Biochemist: The target is a pentapeptide repeat-containing protein from Chloroflexota: MANQQHLDLLKQSVHVWNQWRQEHPNILPDLSHSDLSWACLSNADLSGVNLNGVDFTWADLYRANLIKANLSQANLSGADLSGTHLCRANLDGADLNGALLYRANLRDTDLSQTNLQKAVLEETVLN

The starting binder is a nanobody: EVQLVESGGGLVQAGGSLRLSCVASGITLSRRGLAWYRQPPGNERDWVATISRDEGYYADSVKGRFTVSRDNAKNTLYLQMNSLEPEDTATYYCWDDREQIWGQGTLVTVSS

Computed backbone of the complex, before any changes:
């Protein structure tokens, strides 16, 4: 279950969210099961965040930091993940159908349980 | 080249209204996270308002008085400022989350 204060902060401003993350590095936000479809999250620091079961369909995650994020069971279909940092993210059961992964970094990420059908993988860094 | 250009600032009496514009070139503003910030004289730049997924979000100090909007056909972000107070005096900047760029700013001066 998402922490509503965390969710509200992210929705207000990515720039303010990123400052808050840097000021509180020991807080791991919980955005699990939230509806962030079509969200404008370019450059958001979502590292280590609990995003289990999140709806990111068609979200703009361009150059977002998702290192060590828990994206298990997340719906990322159609999302723009170009230039994202996804190292060591948990993508078990995630749906990336049709996602844009141009120049995304997926090093050290287990994709064996991840739907990558129709994903755009040009210049994507894979293990 | 991506540029954001603010306009519409000026001198206004307390209680008055202004509409600021931010025109983008080199990018399309539709469905982008866009924000207004302001820098009062001698102070840090403070968040004012954000438009994301066509919803407006506002700092407590401006809620109910300011409205952020966008016109995709004109590639322009707007800030409608009503019931202006002297503490609203600042240089106002627009910000694009995706390119992480600022405009040059437009000065708003609210006289008592």
């Amino acid at each position: 279950m998402a922490n509503q204060q965390h969710l509200d902060l992210l929705k207000q401003s990515v720039h303010v969210w990123n400052q808050w993350r840097q000021e509180h590095p020991n807080i791991l936000p919980d955005l699990s099961h939230s509806d962030l479809s079509w969200a404008c999250l370019s450059n958001a620091d979502l590292s280590g965040v609990n995003l289990n079961g999140v709806d990111f369909t068609w979200a703009d995650l361009y150059r977002a930091n998702l290192i060590k994020a828990n994206l298990s069971q997340a719906n990322l279909s159609g999302a723009d993940l170009s230039g994202t940092h996804l190292c060591r993210a948990n993508l078990d059961g995630a749906d990336l159908n049709g996602a844009l992964l141009y120049r995304a970094n997926l090093r050290d990420t287990d994709l064996s349980q991840t739907n990558l059908q129709k994903a755009v993988l040009e210049e994507t860094v894979l293990n | 080249e991506v540029q954001l250009v603010e306009s519409g600032g000026g001198l206004v009496q307390a209680g008055g209204s202004l509409r600021l514009s931010c025109v983008a070139s080199g990018i399309t503003l539709s469905r982008r996270g866009l924000a207004w910030y302001r820098q009062p004289p001698g102070n840090e730049r403070d968040w004012v308002a954000t438009i994301s997924r066509d919803e407006g979000y506002y700092a407590d100090s401006v809620k109910g008085r300011f409205t952020v909007s966008r016109d995709n056909a004109k590639n322009t972000l707007y800030l409608q400022m009503n019931s202006l107070e002297p503490e609203d005096t600042a240089t106002y900047y627009c910000w694009d989350d995706r390119e992480q760029i600022w405009g040059q700013g437009t000065l708003v001066t609210v006289s008592s």

Where do they meet?

Structural biologist: Numbering each chain sequentially, rather than by an antibody scheme, the binder's framework Tyr37 and Trp47 and CDR2 Thr50 and Tyr57 cover the target's largely helical stretch from Lys11 to Val16. Binder Arg31 and Arg53 rest against target Trp38. In CDR3, Asp97, Arg98 and Gln100 meet target Asn43, and Arg98 forms salt bridges with target Asp60 and Asp80. All structures and binding changes here come from a model's predictions, not measurements.

Biochemist: What does Thr50Asn do in CDR2?

Structural biologist: Predicted affinity falls. Asparagine keeps the hydrogen bond to the backbone of target Gln12 but loses threonine's packing against that residue, which may explain the cost.

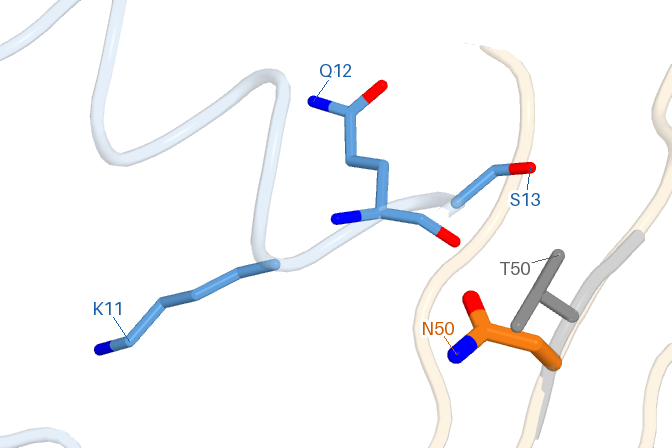
Thr50Asn, with the old side chain gray, the new one orange and target Lys11, Gln12 and Ser13 blue. Dashes in these pictures mark polar contacts in a single prediction; the description keeps to bonds found in a majority of the models.

Biochemist: And Gly33Leu in CDR1 with Arg53His in CDR2?

Structural biologist: This candidate is far less likely to bind, by the model. Gly33 grazes target Cys40, while Arg53 contacts target Trp38 and hydrogen-bonds to the Ser37 backbone. The mutant has no reliable placement, so neither mutation can be singled out.

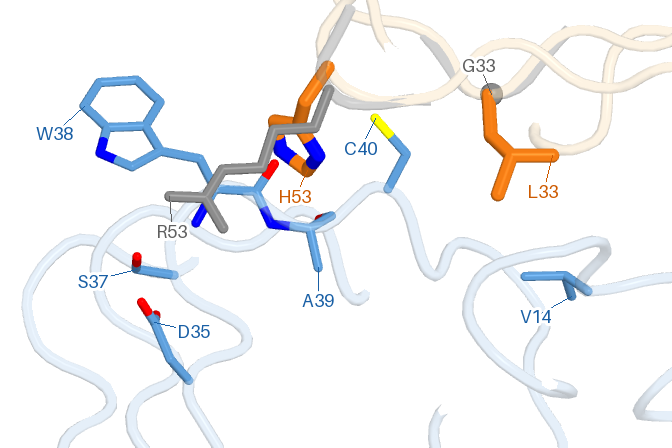
Gly33Leu and Arg53His overlaid on the starting pose, near target Ser37, Trp38 and Cys40.

Biochemist: What about Ser52Phe in CDR2?

Structural biologist: Predicted binding is reduced. Serine only brushes target Cys40, whereas phenylalanine lies against target Lys11 and Ala39, and binder Asp97 gains contact with target Val14. These added contacts don't explain the decline.

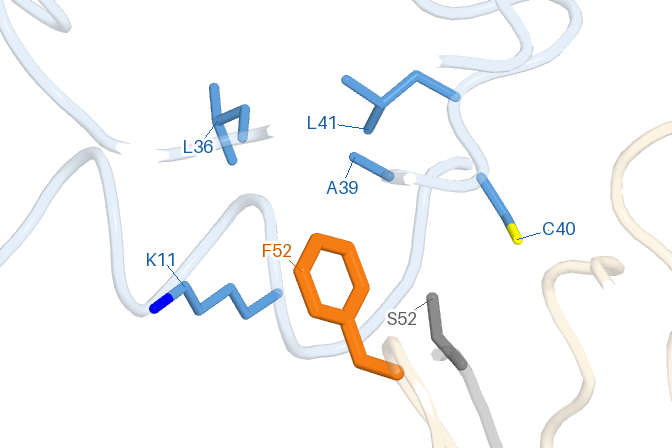
Ser52Phe beside target Lys11, Leu36, Ala39 and Cys40.

Biochemist: How does Asp97Lys fare in CDR3?

Structural biologist: Predicted affinity falls sharply. Asp97 bonds through its backbone to target Asn43, but with lysine the model finds no convincing complex. Lysine has the same backbone, so its length or reversed charge is the likelier problem.

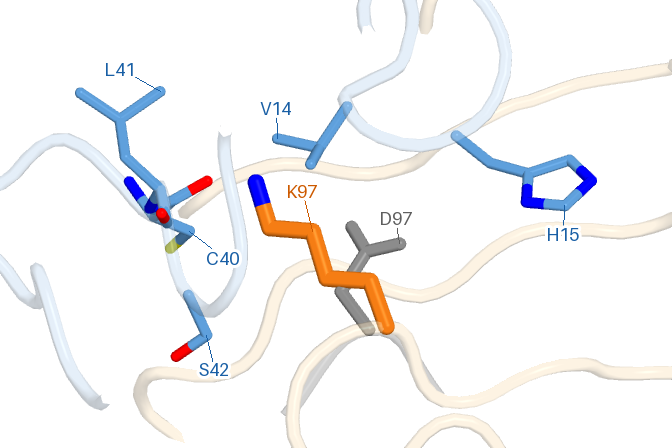
Asp97Lys overlaid on the starting pose, near target Val14, His15 and Ser42.

Biochemist: Arg31Pro in CDR1 with Tyr57Phe in CDR2?

Structural biologist: Predicted affinity is much lower. The original residues cover target Trp38 and the Lys11–Gln12 pair, respectively, and the mutant's position is uncertain. Proline might distort CDR1, but the missing tyrosine hydroxyl could also matter.

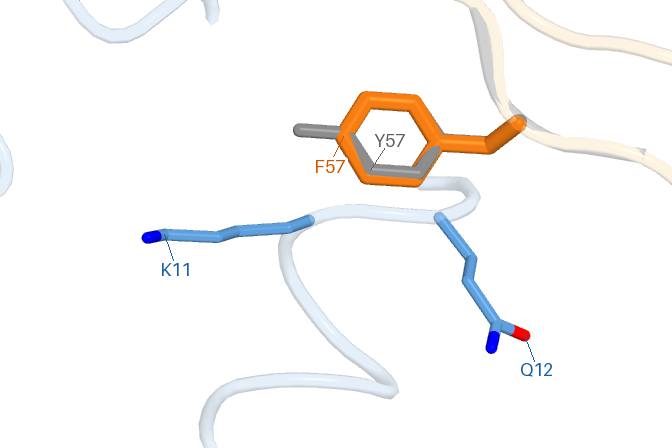
Tyr57Phe overlaid on the starting pose, near target Lys11 and Gln12.

Biochemist: What happens with Thr50Ile?

Structural biologist: Predicted binding is greatly reduced, with no dependable pose. Isoleucine is branched like threonine but lacks a hydroxyl, suggesting that the backbone of target Gln12 needs a polar partner here.

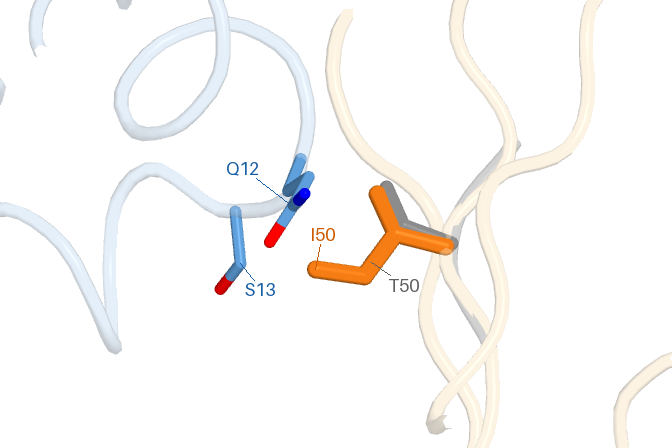
Thr50Ile overlaid on the starting pose, near target Gln12 and Ser13.

Biochemist: And Tyr57Gly with Glu99Trp in CDR3?

Structural biologist: By the model, binding is far less likely, and the arrangement is unresolved. Glycine removes the ring lying against target Lys11 and Gln12, while tryptophan adds bulk at a position without a consistent target contact. Either could be responsible.

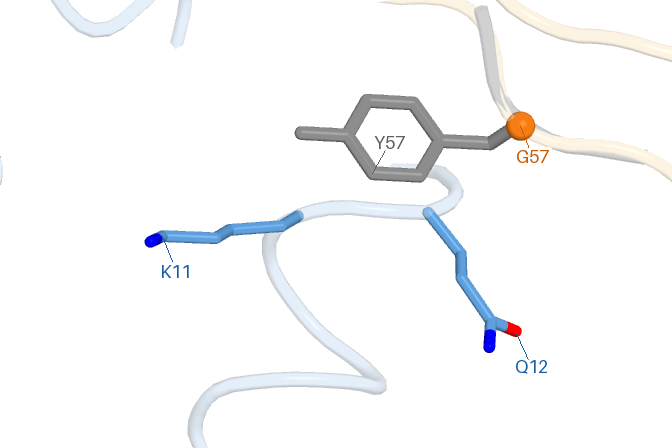
Tyr57Gly overlaid on the starting pose, near target Lys11 and Gln12.

Biochemist: What about Arg53Ile with Asp97Gln?

Structural biologist: Predicted binding is essentially unchanged. Isoleucine still touches target Trp38 but loses the Ser37 bond. Glutamine keeps the link to target Asn43, leans on Val14 and hydrogen-bonds to Ser42 and the Cys40 backbone. Gains and losses may cancel, and the starting design remains the current lead.

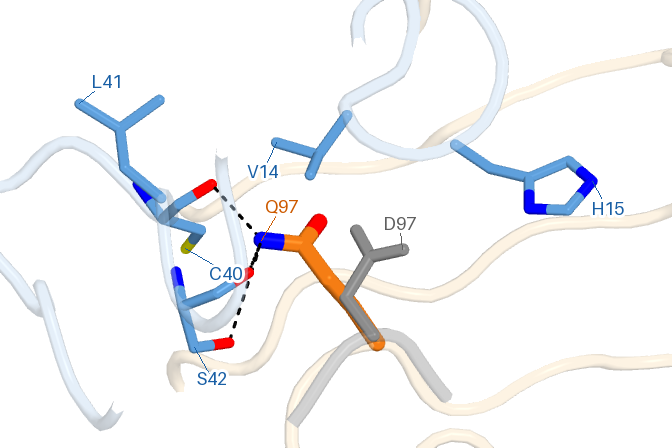
Asp97Gln beside target Val14, Cys40 and Ser42.

Biochemist: Arg32Gly in CDR1 with Asp97Phe?

Structural biologist: Predicted affinity falls steeply. Arg32 only skims target Cys40, and Asp97 bonds to target Asn43, but their replacements cannot be placed reliably. A looser CDR1 or a ring crowding the interface are both plausible causes.

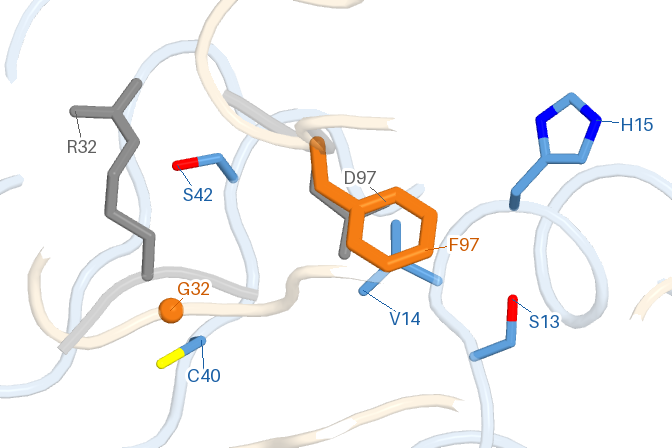
Arg32Gly and Asp97Phe overlaid on the starting pose, near target Val14, Cys40 and Ser42.

Biochemist: And Arg53Lys with Trp95His in CDR3?

Structural biologist: Predicted affinity rises, and this candidate becomes the current lead. Lysine stays against target Trp38 but loses the Ser37 bond, and histidine, like tryptophan, only grazes target His15. Binder Trp47 gains a hydrogen bond to the target's Gln12 backbone, so the pair may let the framework settle better.

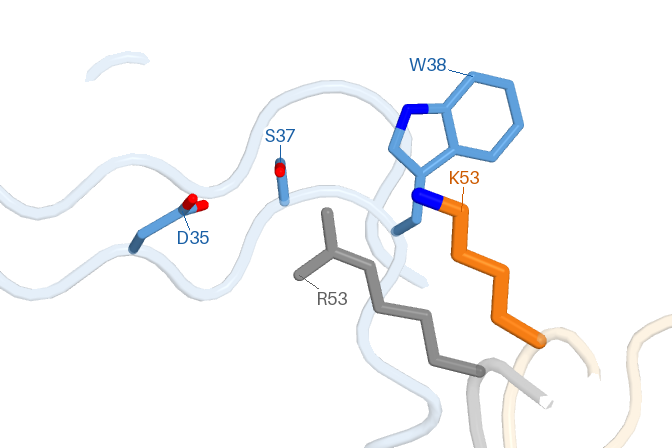
Arg53Lys beside target Asp35, Ser37 and Trp38.

Biochemist: From there, what do Lys53Thr and Asp97Asn do?

Structural biologist: Predicted affinity is lower. The short threonine scarcely reaches target Trp38, and binder Trp102 loses its packing against target His15. Asparagine keeps the bond to target Asn43 and adds contacts with Val14 and Ser42, apparently too little to compensate.

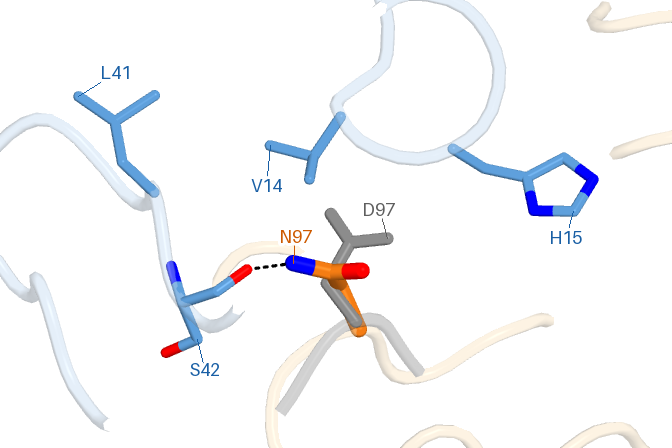
Asp97Asn beside target Val14, His15 and Ser42.

Biochemist: How about Arg31Asn with Ser52Leu?

Structural biologist: The model makes this candidate much less likely to bind and cannot settle on its placement. In the current lead, both positions lightly touch target Cys40, and Arg31 also brushes target Trp38. Such faint contacts don't explain so large a loss.

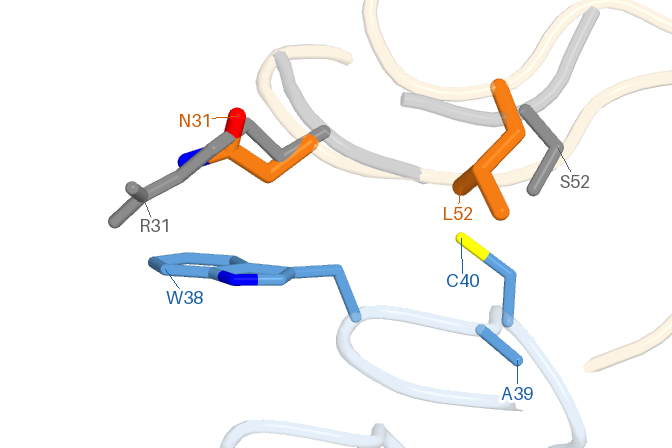
Arg31Asn and Ser52Leu overlaid on the earlier pose, near target Trp38, Ala39 and Cys40.

Biochemist: And Thr50Asn with Ser52Phe?

Structural biologist: Predicted binding is improved, so both join the current lead. Asn50 keeps threonine's contacts with target Gln12 and adds a hydrogen bond to the Lys11 backbone. Phe52 trades serine's light touch for packing against target Lys11, Leu36 and Ala39. Binder Lys53 leaves target Trp38 for a salt bridge with Asp35 and a hydrogen bond to Ser37, while binder Arg31 bonds to the target's Trp58 backbone.

Each mutation alone lowers the starting design's predicted affinity. They may cooperate, or depend on the binder's Lys53 and His95; this comparison cannot separate those explanations.

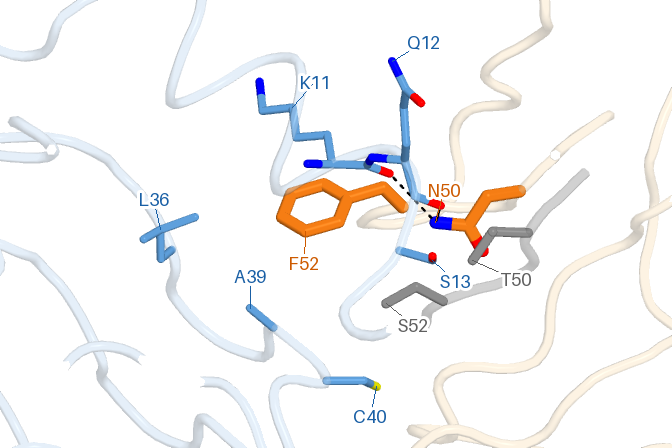
Thr50Asn and Ser52Phe beside target Lys11, Gln12, Leu36 and Ala39.

Biochemist: What follows from Arg31Asp with Asp97Tyr?

Structural biologist: A large fall in predicted affinity, with no trustworthy pose. In the current lead, Arg31 contacts target Trp38 and Trp58, and Asp97 bonds to target Val14 and Asn43. Tyrosine may fit poorly, as lysine and phenylalanine may at this position, though the charge reversal in CDR1 confounds that reading.

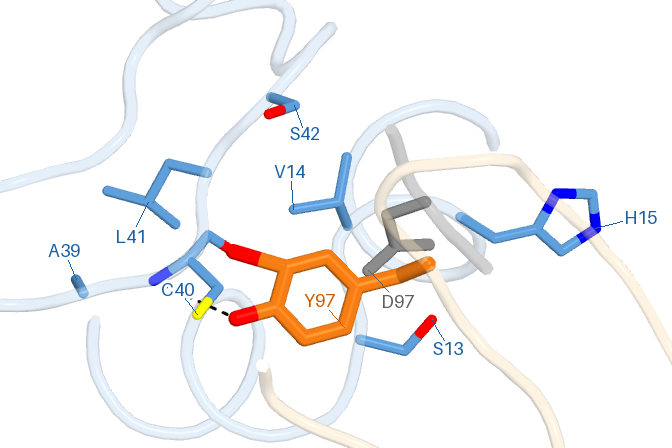
Asp97Tyr beside target Val14, His15, Cys40 and Ser42.

Biochemist: Phe52Gln with Lys53Arg?

Structural biologist: Predicted binding is strongly reduced. Glutamine exchanges the ring's packing for a hydrogen bond to the target's Cys40 backbone. Arginine returns to target Trp38 and the Ser37 backbone, giving up the Asp35 salt bridge. Binder His95 also loses its packing against target His15, and Asp97 its bond to target Val14, suggesting the disturbance spreads to CDR3.

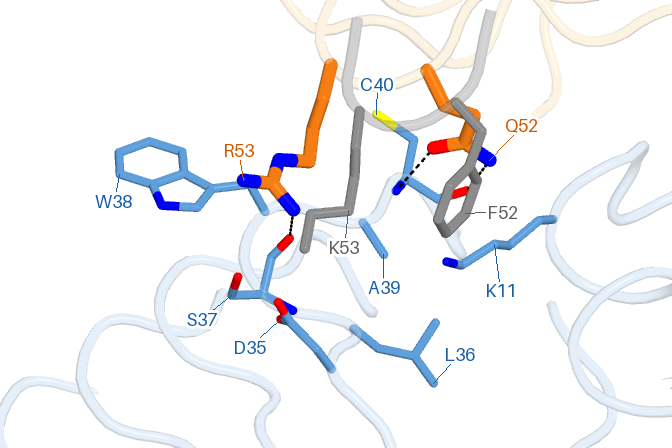
Phe52Gln and Lys53Arg beside target Lys11, Asp35, Trp38 and Cys40.

Biochemist: What does Tyr57Arg do?

Structural biologist: It makes binding less likely, by the model. Arginine keeps the packing against target Lys11 and gains a salt bridge with target Asp8, but repulsion from that nearby lysine may outweigh the gain.

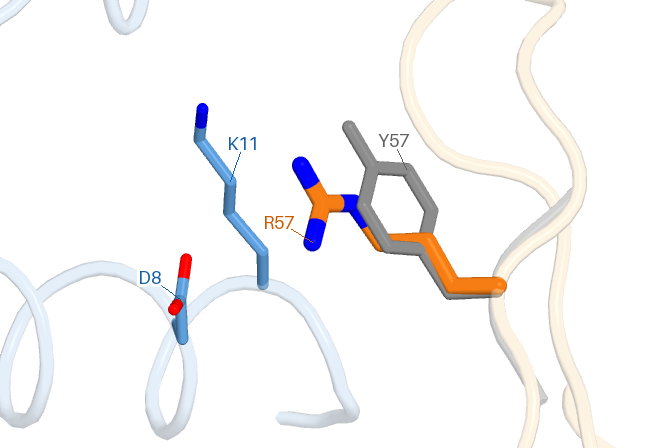
Tyr57Arg beside target Asp8 and Lys11.

Biochemist: And Leu34Thr in CDR1?

Structural biologist: Predicted affinity is higher, making this the current lead. Neither residue contacts the target consistently, and binder Arg31 loses its bond to target Trp58. The contacts don't explain the gain, though an indirect effect on loop shape is possible.

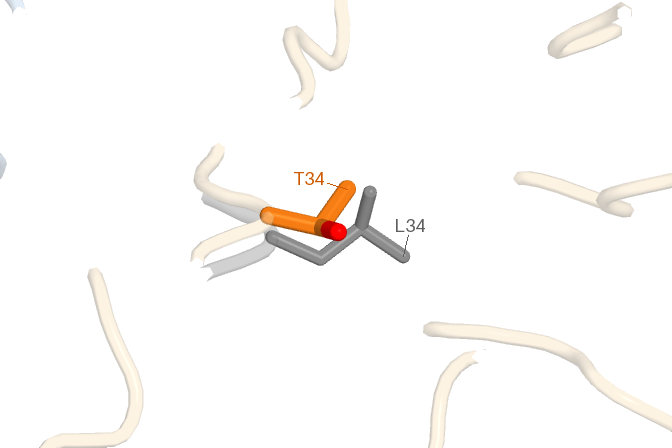
Leu34Thr, with no target residue close enough to be drawn.

Biochemist: Which design is best overall?

Structural biologist: That one, combining Leu34Thr, Thr50Asn, Ser52Phe, Arg53Lys and Trp95His. Its predicted affinity is far higher than the starting design's, and its interface is modelled with confidence.

Its sequence is: EVQLVESGGGLVQAGGSLRLSCVASGITLSRRGTAWYRQPPGNERDWVANIFKDEGYYADSVKGRFTVSRDNAKNTLYLQMNSLEPEDTATYYCHDDREQIWGQGTLVTVSS

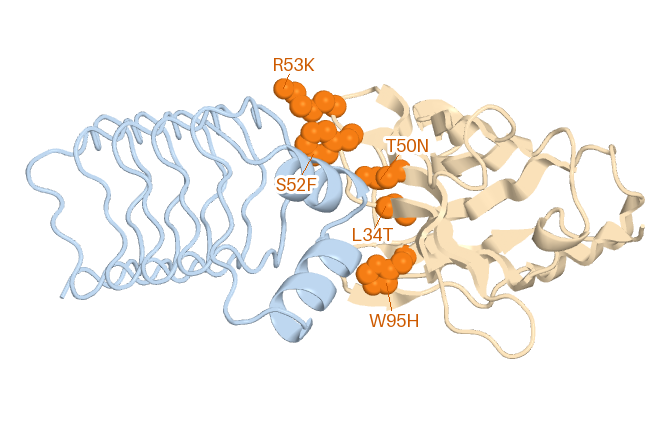
The final complex, with the target pale blue, the binder pale orange and the mutated side chains as orange spheres.

Biochemist: So what does this target want from a binder?

Structural biologist: The predictions favor aromatic cover over the target's Lys11–Val16 stretch, supplied by binder Tyr37, Trp47, Tyr57, His95 and Trp102. In CDR2 they favor a combination: an amide at 50 for the target's Lys11 and Gln12 backbone, a hydrophobic ring at 52 for Lys11, Leu36 and Ala39, and lysine at 53 for Asp35 and Ser37. Threonine is preferred over leucine at binder position 34, despite having no consistent contact.

The best model also retains binder Arg31 against target Trp38, Asp97 bonded to target Val14, His15 and Asn43, and Arg98 paired with target Asp60 and Asp80, although no candidate tests that last arginine.

The predictions argue against isoleucine at binder position 50, arginine at 57 and lysine at 97. Aromatic rings at 97 and replacements of Arg31 also look risky, but appear only in paired mutations. Extra contacts alone don't guarantee higher predicted affinity, and a mutation's value here depends on the residues around it.